Researcher: A phenylalanine on one helix marks the site on our target, a bacterial toxin.

The target sequence is MKFDFNHEKNEKIFLERGITFCDVIEAIADKGILLNFDNPNKEKYPNQKILIVNVNDYAYCVPYVIQEGDTWFLKTIYPSRKFKKLIGGQPDEKI

The starting nanobody is DVQLVESGGGLVQAGGSLRLSCAASGFTVSSYSMYWGRQAPGKGREWVSGIKSSSDYTAYASSVKGRFTISRDNAKNTLYLQMNNLKPEDTALYYCARQIRGPPGQMYWGQGTQVTVSS

Predicted structure:
């Protein structure tokens, strides 16, 4: 499989959330996929699936669609409190 | 002790240029994602630009893309924002921020430097 994504979206996600799709791809290569399931909102997102990945010791949801050639097109990245326990949580970095 | 000290603000005419500096202490700027944000009077804070830790990846808000350039000098432990073709709507308090590892959205902030662009 291959990964792809919208580069303008990648820029916005980095600016707004401090994470990129490349961080997700690297985390998958390093730590694998924690969960992969269909988006439960089938009416709005009938063909969308959701990855749960560990990036920098935090859980993220990564919606995606499968395109031609087994290309996983990543749509966005957002943090998930719901799946935090899959990571074996650590305290926030302190000064 | 993490500290961020912005400088280089001032009064400038529309079309002019300024370079902002953010001197960092207590950490190495290349080890963290760093950001410039701004807050205009009567408005909320907005992110202007960011630079990813240990890479050349940079990001810009659409309102400043093509006019502003973020950079850093690791030897001086300093973050920069080059602002060209300034417009009155760029008038704001500009601050730098360092990402804190862990839950997203946690930052250390500087006190800011004022940029005022006259027409």

How do they meet?

Modeller: Every structure and binding effect here is a computed prediction, with no assay behind it. Numbering each chain sequentially, the binder's Ser33, Lys52, Tyr57 and Ala59 surround target Phe14. The binder's CDR3 loop reaches target Tyr58 and the toxin's tail, Gln90 to Ile95.

Researcher: With asparagine in place of Gln106 in CDR3, does the binder gain or lose affinity?

Modeller: Neither; predicted affinity is conserved. Neither residue holds a lasting target contact, and the starting design remains the incumbent, our best so far.

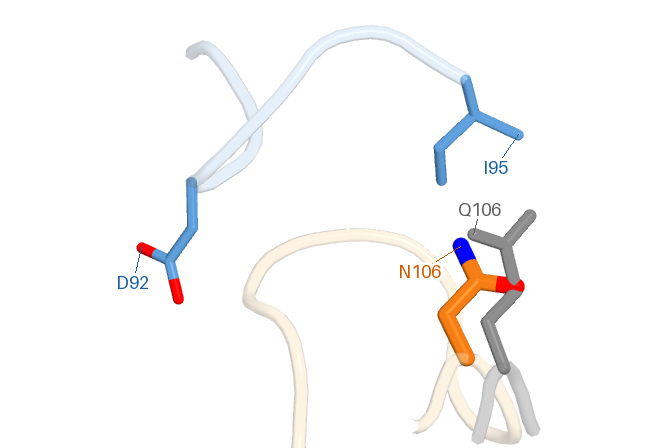
Asparagine (orange) in place of binder Gln106 (gray), with target Asp92 and Ile95 (blue). Dashes in these pictures mark polar contacts in a single prediction; the text goes by what most predictions agree on, which may be fewer bonds.

Researcher: Does combining asparagine in place of Ile51, histidine in place of Lys52 and tyrosine in place of Pro104 improve binding?

Modeller: No, predicted binding is far worse, and no reliable pose emerges. In the incumbent, CDR2's Lys52 forms a salt bridge with target Asp23, while CDR3's Pro104 nestles against target Tyr58, Tyr60 and Pro79. Disturbing either could matter.

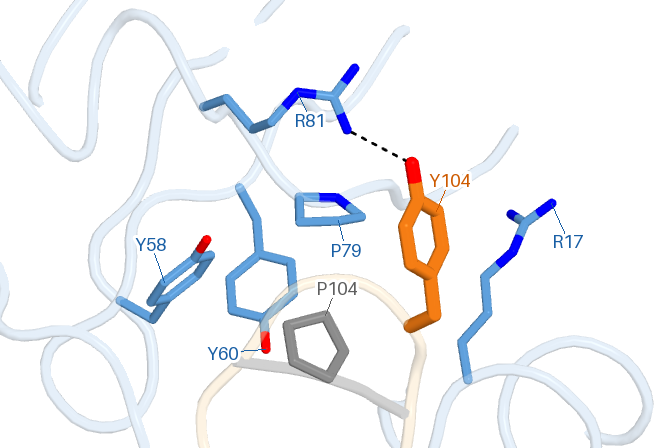
Tyrosine in place of binder Pro104, with target Tyr58, Tyr60 and Pro79.

Researcher: Up, down or flat: how does asparagine in place of Gly102 in CDR3 affect binding?

Modeller: Sharply up, in the prediction. Glycine only grazes target Asp92. Asparagine hydrogen-bonds to the backbones of target Asp57 and Gln90 and rests against Pro91, while its own backbone bonds to Asp92. The short amide probably ties two target loops together. This variant becomes the incumbent.

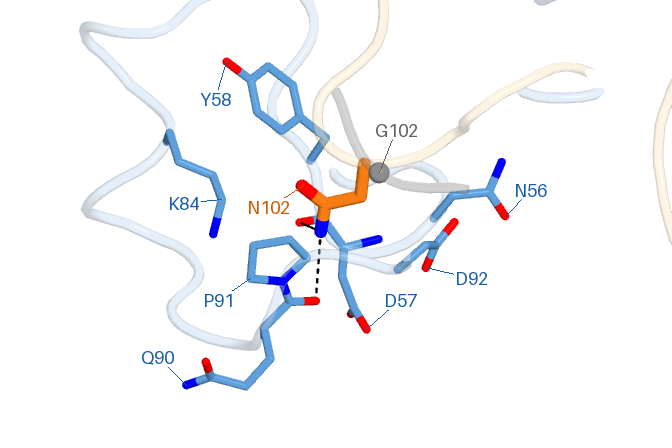
Asparagine in place of binder Gly102, with target Asp57, Gln90, Pro91 and Asp92.

Researcher: Which way does binding move with leucine in place of neighbouring Pro103?

Modeller: Downward, as modelled. Proline lies against target Tyr58, whereas leucine meets Ile95, and binder Asn102 loses two hydrogen bonds. Proline's rigid ring may help position its neighbour.

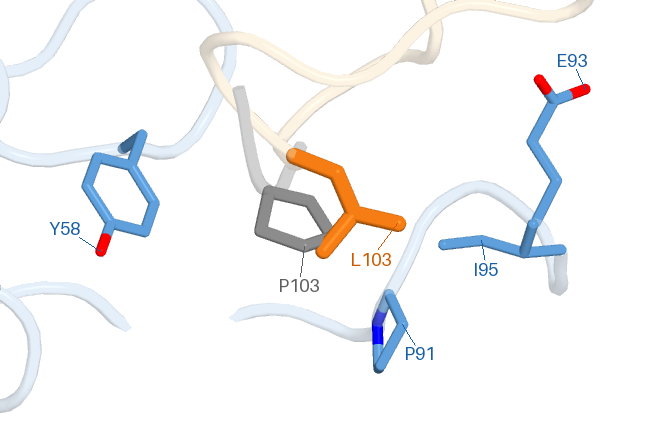
Leucine in place of binder Pro103, with target Tyr58 and Ile95.

Researcher: Would glycine in place of Asn102, isoleucine in place of Pro103 and arginine in place of Gln106 loosen the binder's hold?

Modeller: Yes, the predicted hold loosens greatly. Asn102's hydrogen bonds vanish, and the other two positions let go of target Tyr58 and Ile95. Glycine's earlier showing suggests that it explains part of the loss.

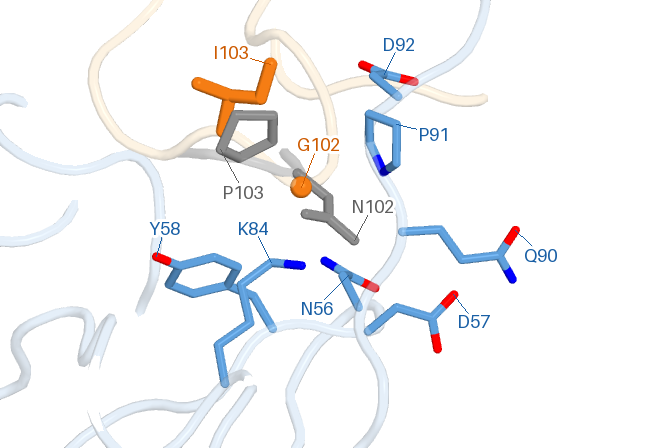
Glycine and isoleucine in place of binder Asn102 and Pro103, with target Tyr58 and Asp92.

Researcher: Would it bind better or worse with leucine in place of Tyr32 in CDR1?

Modeller: Worse, by prediction. Tyrosine only brushes target Glu93, and leucine makes no lasting contact. Binder Asn102 also changes hydrogen-bond partners, so the effect may be indirect.

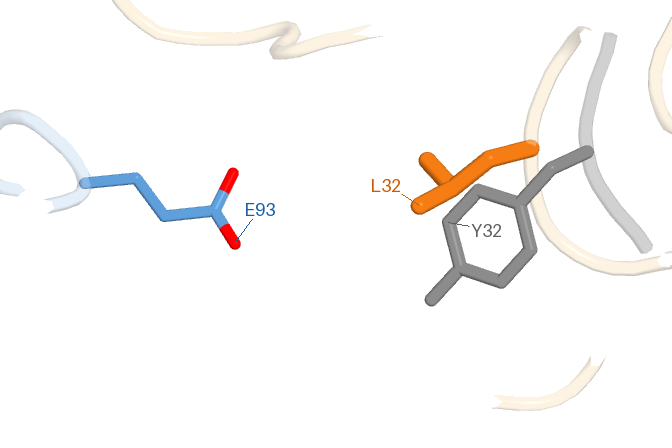
Leucine in place of binder Tyr32, with target Glu93.

Researcher: Is affinity gained or lost with tyrosine in place of Met107 in CDR3?

Modeller: Predicted affinity rises, making this the incumbent. Methionine has no stable target contact, and tyrosine merely skims target Glu16, Arg17 and Gly18. Such light contacts don't explain the gain.

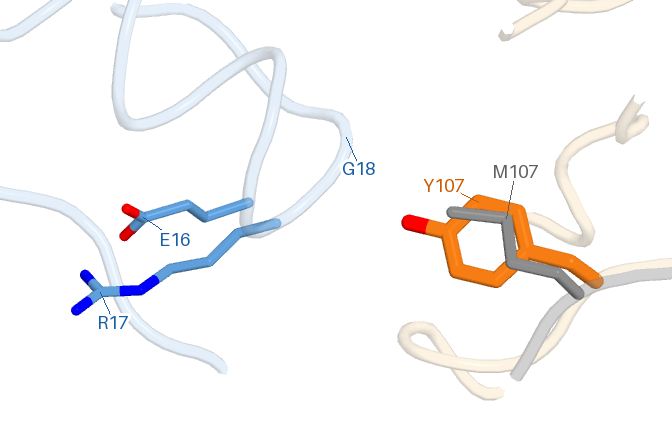
Tyrosine in place of binder Met107, with target Glu16, Arg17 and Gly18.

Researcher: Does lysine in place of Ile100 in CDR3 improve binding?

Modeller: No, computed binding is far worse. Isoleucine sits against target Glu93 and Ile95; lysine hardly reaches Glu93, despite their opposite charges. Packing against the tail seems to matter more here than charge.

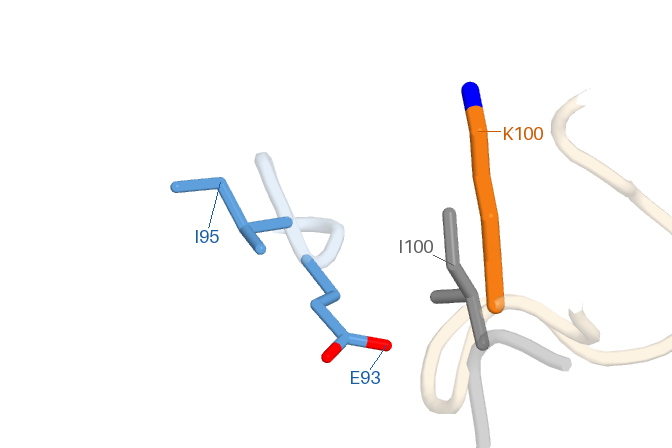
Lysine in place of binder Ile100, with target Glu93 and Ile95.

Researcher: Is binding up, down or flat with arginine in place of Asn102?

Modeller: Down, in the prediction. Arginine leans on target Asp57 and Tyr58 and bonds to Gln90 and Glu93, but gives up asparagine's bonds to Asp57 and Asp92. It may be too long for that arrangement.

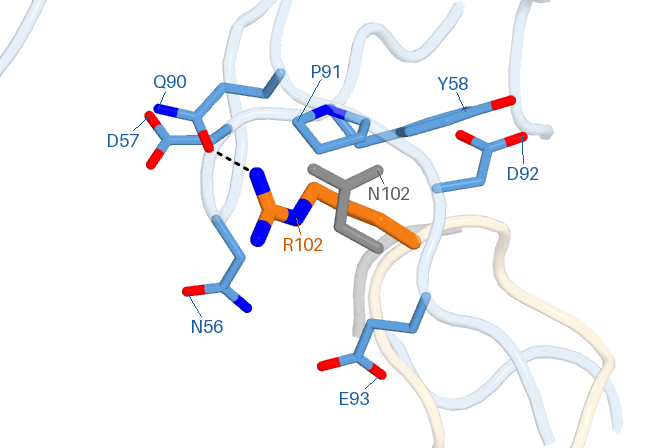
Arginine in place of binder Asn102, with target Asp57, Tyr58 and Gln90.

Researcher: What direction does binding take with leucine in place of Ile51, aspartate in place of Tyr107 and glutamine in place of Tyr108?

Modeller: Steeply downward, as modelled, with no dependable pose. The variant removes the binder's favourable Tyr107, along with Tyr108, which touches and hydrogen-bonds to target Glu93. Aspartate might also repel target Glu16, but the effects can't be separated.

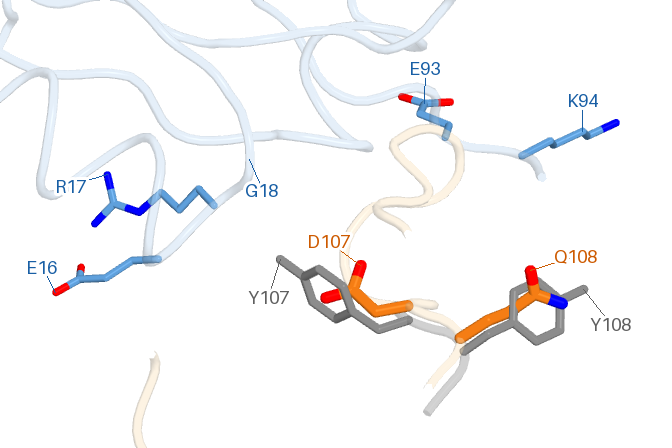
Aspartate and glutamine in place of binder Tyr107 and Tyr108, with target Glu16 and Glu93.

Researcher: Would you expect tyrosine in place of Asn102 to loosen the hold?

Modeller: Yes, the predicted hold loosens. The ring packs broadly, including against target Tyr58 and Pro91, and bonds to Lys84. That apparently cannot replace asparagine's bonds to the target backbone.

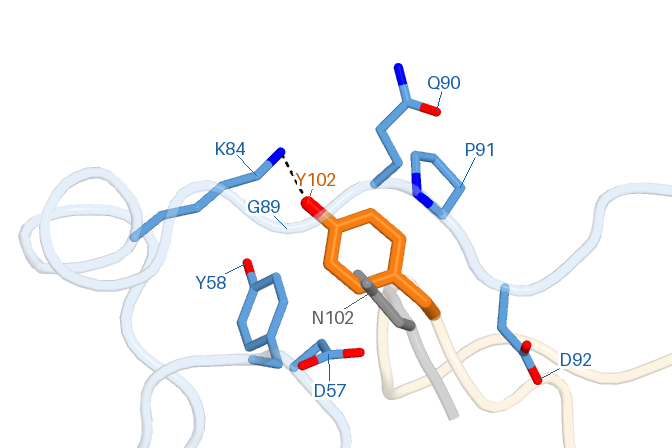
Tyrosine in place of binder Asn102, with target Tyr58, Lys84 and Pro91.

Researcher: Is binding better or worse with lysine in place of Asn102?

Modeller: Worse, by prediction. Lysine keeps the bonds to the backbones of target Asp57 and Gln90 but loses those to Asp92, and binder Tyr108 releases target Glu93. Part of the network seems insufficient.

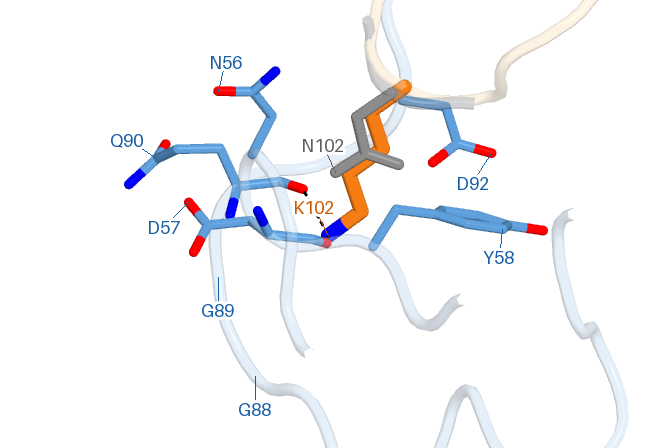
Lysine in place of binder Asn102, with target Asp57, Gln90 and Asp92.

Researcher: Does the binder gain or lose affinity with phenylalanine in place of Tyr32, arginine in place of Tyr57 and leucine in place of Ile100?

Modeller: It loses much predicted affinity. CDR2's Tyr57 lies against target Phe14 and Thr20 and bonds to Glu11's backbone, whereas arginine only grazes that patch. Leucine keeps isoleucine's partners, and phenylalanine makes no lasting contact. Lost aromatic packing is a plausible cause, though no variant isolates it.

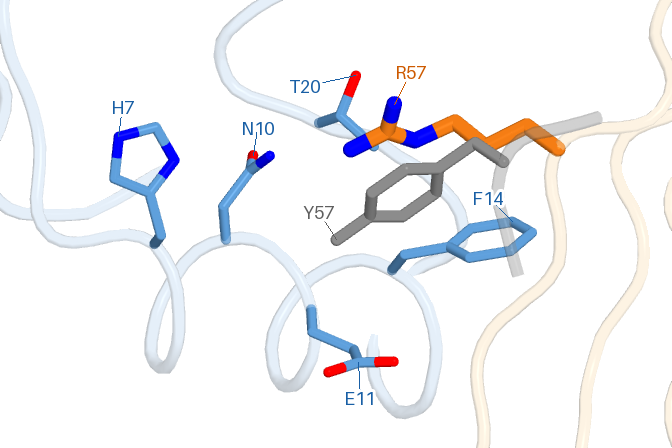
Arginine in place of binder Tyr57, with target Glu11, Phe14 and Thr20.

Researcher: Does binding improve with arginine in place of Lys52, phenylalanine in place of Tyr57 and glycine in place of Pro104?

Modeller: No, it is predicted to be far worse, and the pose is uncertain. Arginine keeps the charge that pairs with target Asp23 but changes shape, phenylalanine lacks tyrosine's hydroxyl, and glycine offers the target's tyrosines no ring. Any of these could contribute.

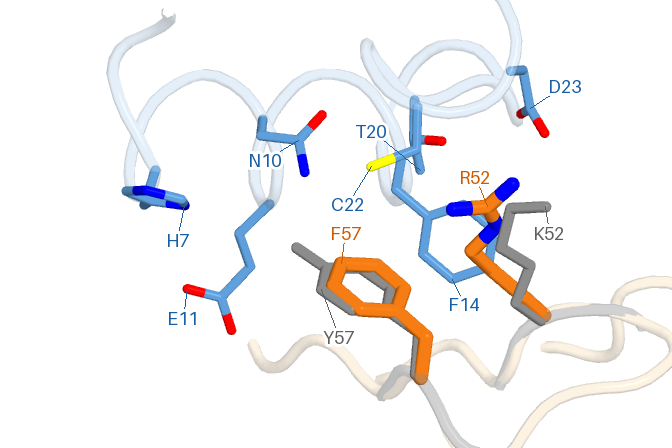
Arginine and phenylalanine in place of binder Lys52 and Tyr57, overlaid on the incumbent's pose, with target Phe14 and Asp23.

Researcher: Up, down or flat for glutamine in place of Ile100?

Modeller: Computed binding goes down. Glutamine still meets target Glu93 and Ile95 and adds a bond to Glu93's backbone. However, binder Tyr108 loses target Glu93, and binder Asn102 loses one bond to target Asp92. As with lysine, a polar side chain here may unsettle its neighbours.

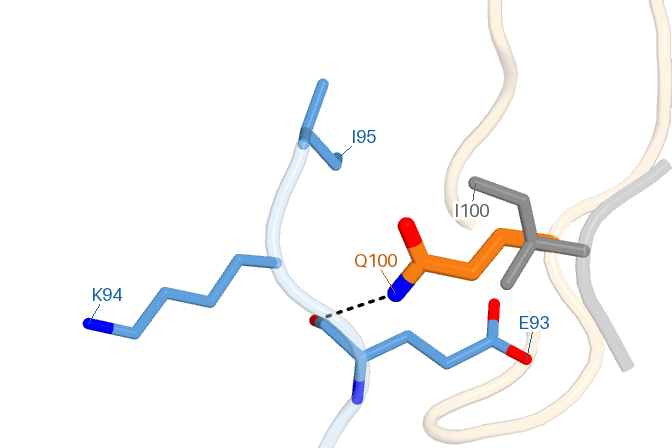
Glutamine in place of binder Ile100, with target Glu93 and Ile95.

Researcher: Which way does binding go with tryptophan in place of Tyr35, glycine in place of Pro104 and histidine in place of Tyr108?

Modeller: Far downward, as modelled. In CDR1, tryptophan still touches target Phe14 but lacks tyrosine's bond to its backbone. Glycine and histidine both disengage, although binder Pro103 takes over Pro104's partners. No single substitution can be blamed.

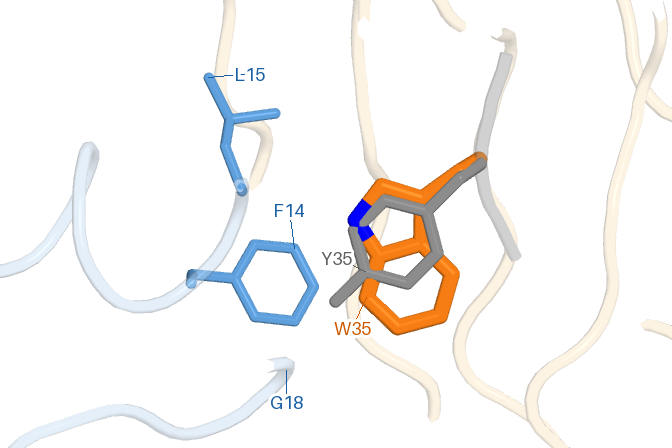
Tryptophan in place of binder Tyr35, with target Phe14, Leu15 and Gly18.

Researcher: Would glycine in place of Ser54, serine in place of Asp56 and asparagine in place of Gln106 loosen the hold?

Modeller: No, the predicted hold tightens, and this becomes the incumbent. The two CDR2 positions make no lasting target contact before or after, and position 106 stays against target Ile95. Binder Tyr57 gains a bond to target Asn10, and binder Asn102 one to target Glu93, though Ile100 leaves target Ile95. The benefit may be indirect. Asn106 alone is neutral in the starting design, but the credit here remains unresolved.

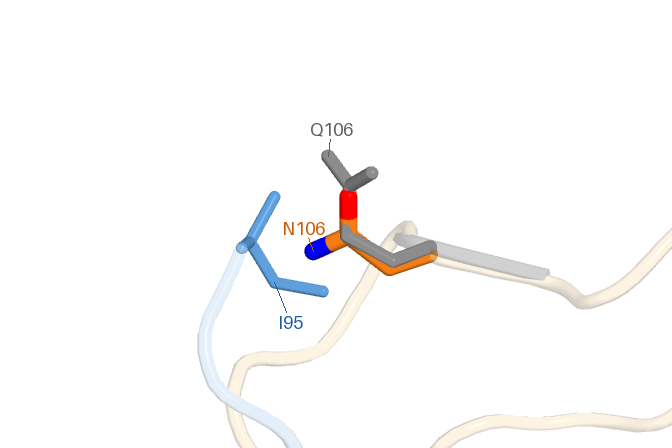
Asparagine in place of binder Gln106, with target Ile95.

Researcher: Which design is best overall?

Modeller: This incumbent, which carries Gly54, Ser56, Asn102, Asn106 and Tyr107 and is predicted to bind far better than the start.

Its sequence is DVQLVESGGGLVQAGGSLRLSCAASGFTVSSYSMYWGRQAPGKGREWVSGIKSGSSYTAYASSVKGRFTISRDNAKNTLYLQMNNLKPEDTALYYCARQIRNPPGNYYWGQGTQVTVSS

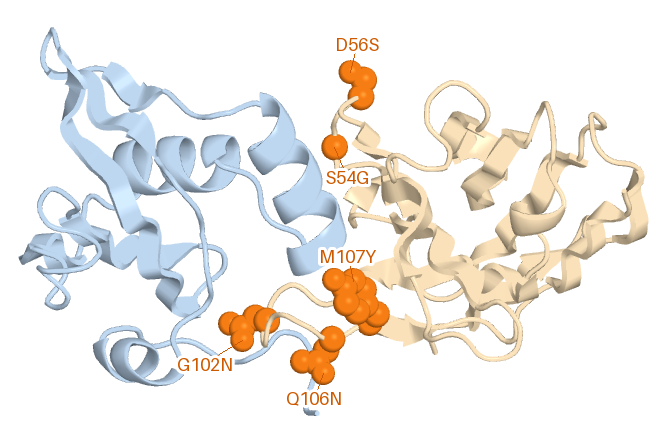
The final complex, with the target pale blue, the binder pale orange and the substituted side chains as orange spheres.

Researcher: What does this target want from a binder?

Modeller: Around target Phe14, the predictions favour keeping binder Tyr35 and Tyr57, aromatics that also hydrogen-bond, and a positive Lys52 facing target Asp23. They also favour compact Pro104 against the target's Tyr58, Tyr60 and Pro79, and binder Tyr108 at target Glu93. These preferences rest on contacts and combined substitutions.

Single substitutions give firmer guidance. The predictions favour a short amide at binder position 102 to bond with the target backbone, flanked by hydrophobic Ile100 and rigid Pro103, with tyrosines at 32 and 107. They disfavour glycine or large side chains at 102, lysine or glutamine at 100, and new contacts that come at the expense of the hydrogen bonds along the toxin's tail.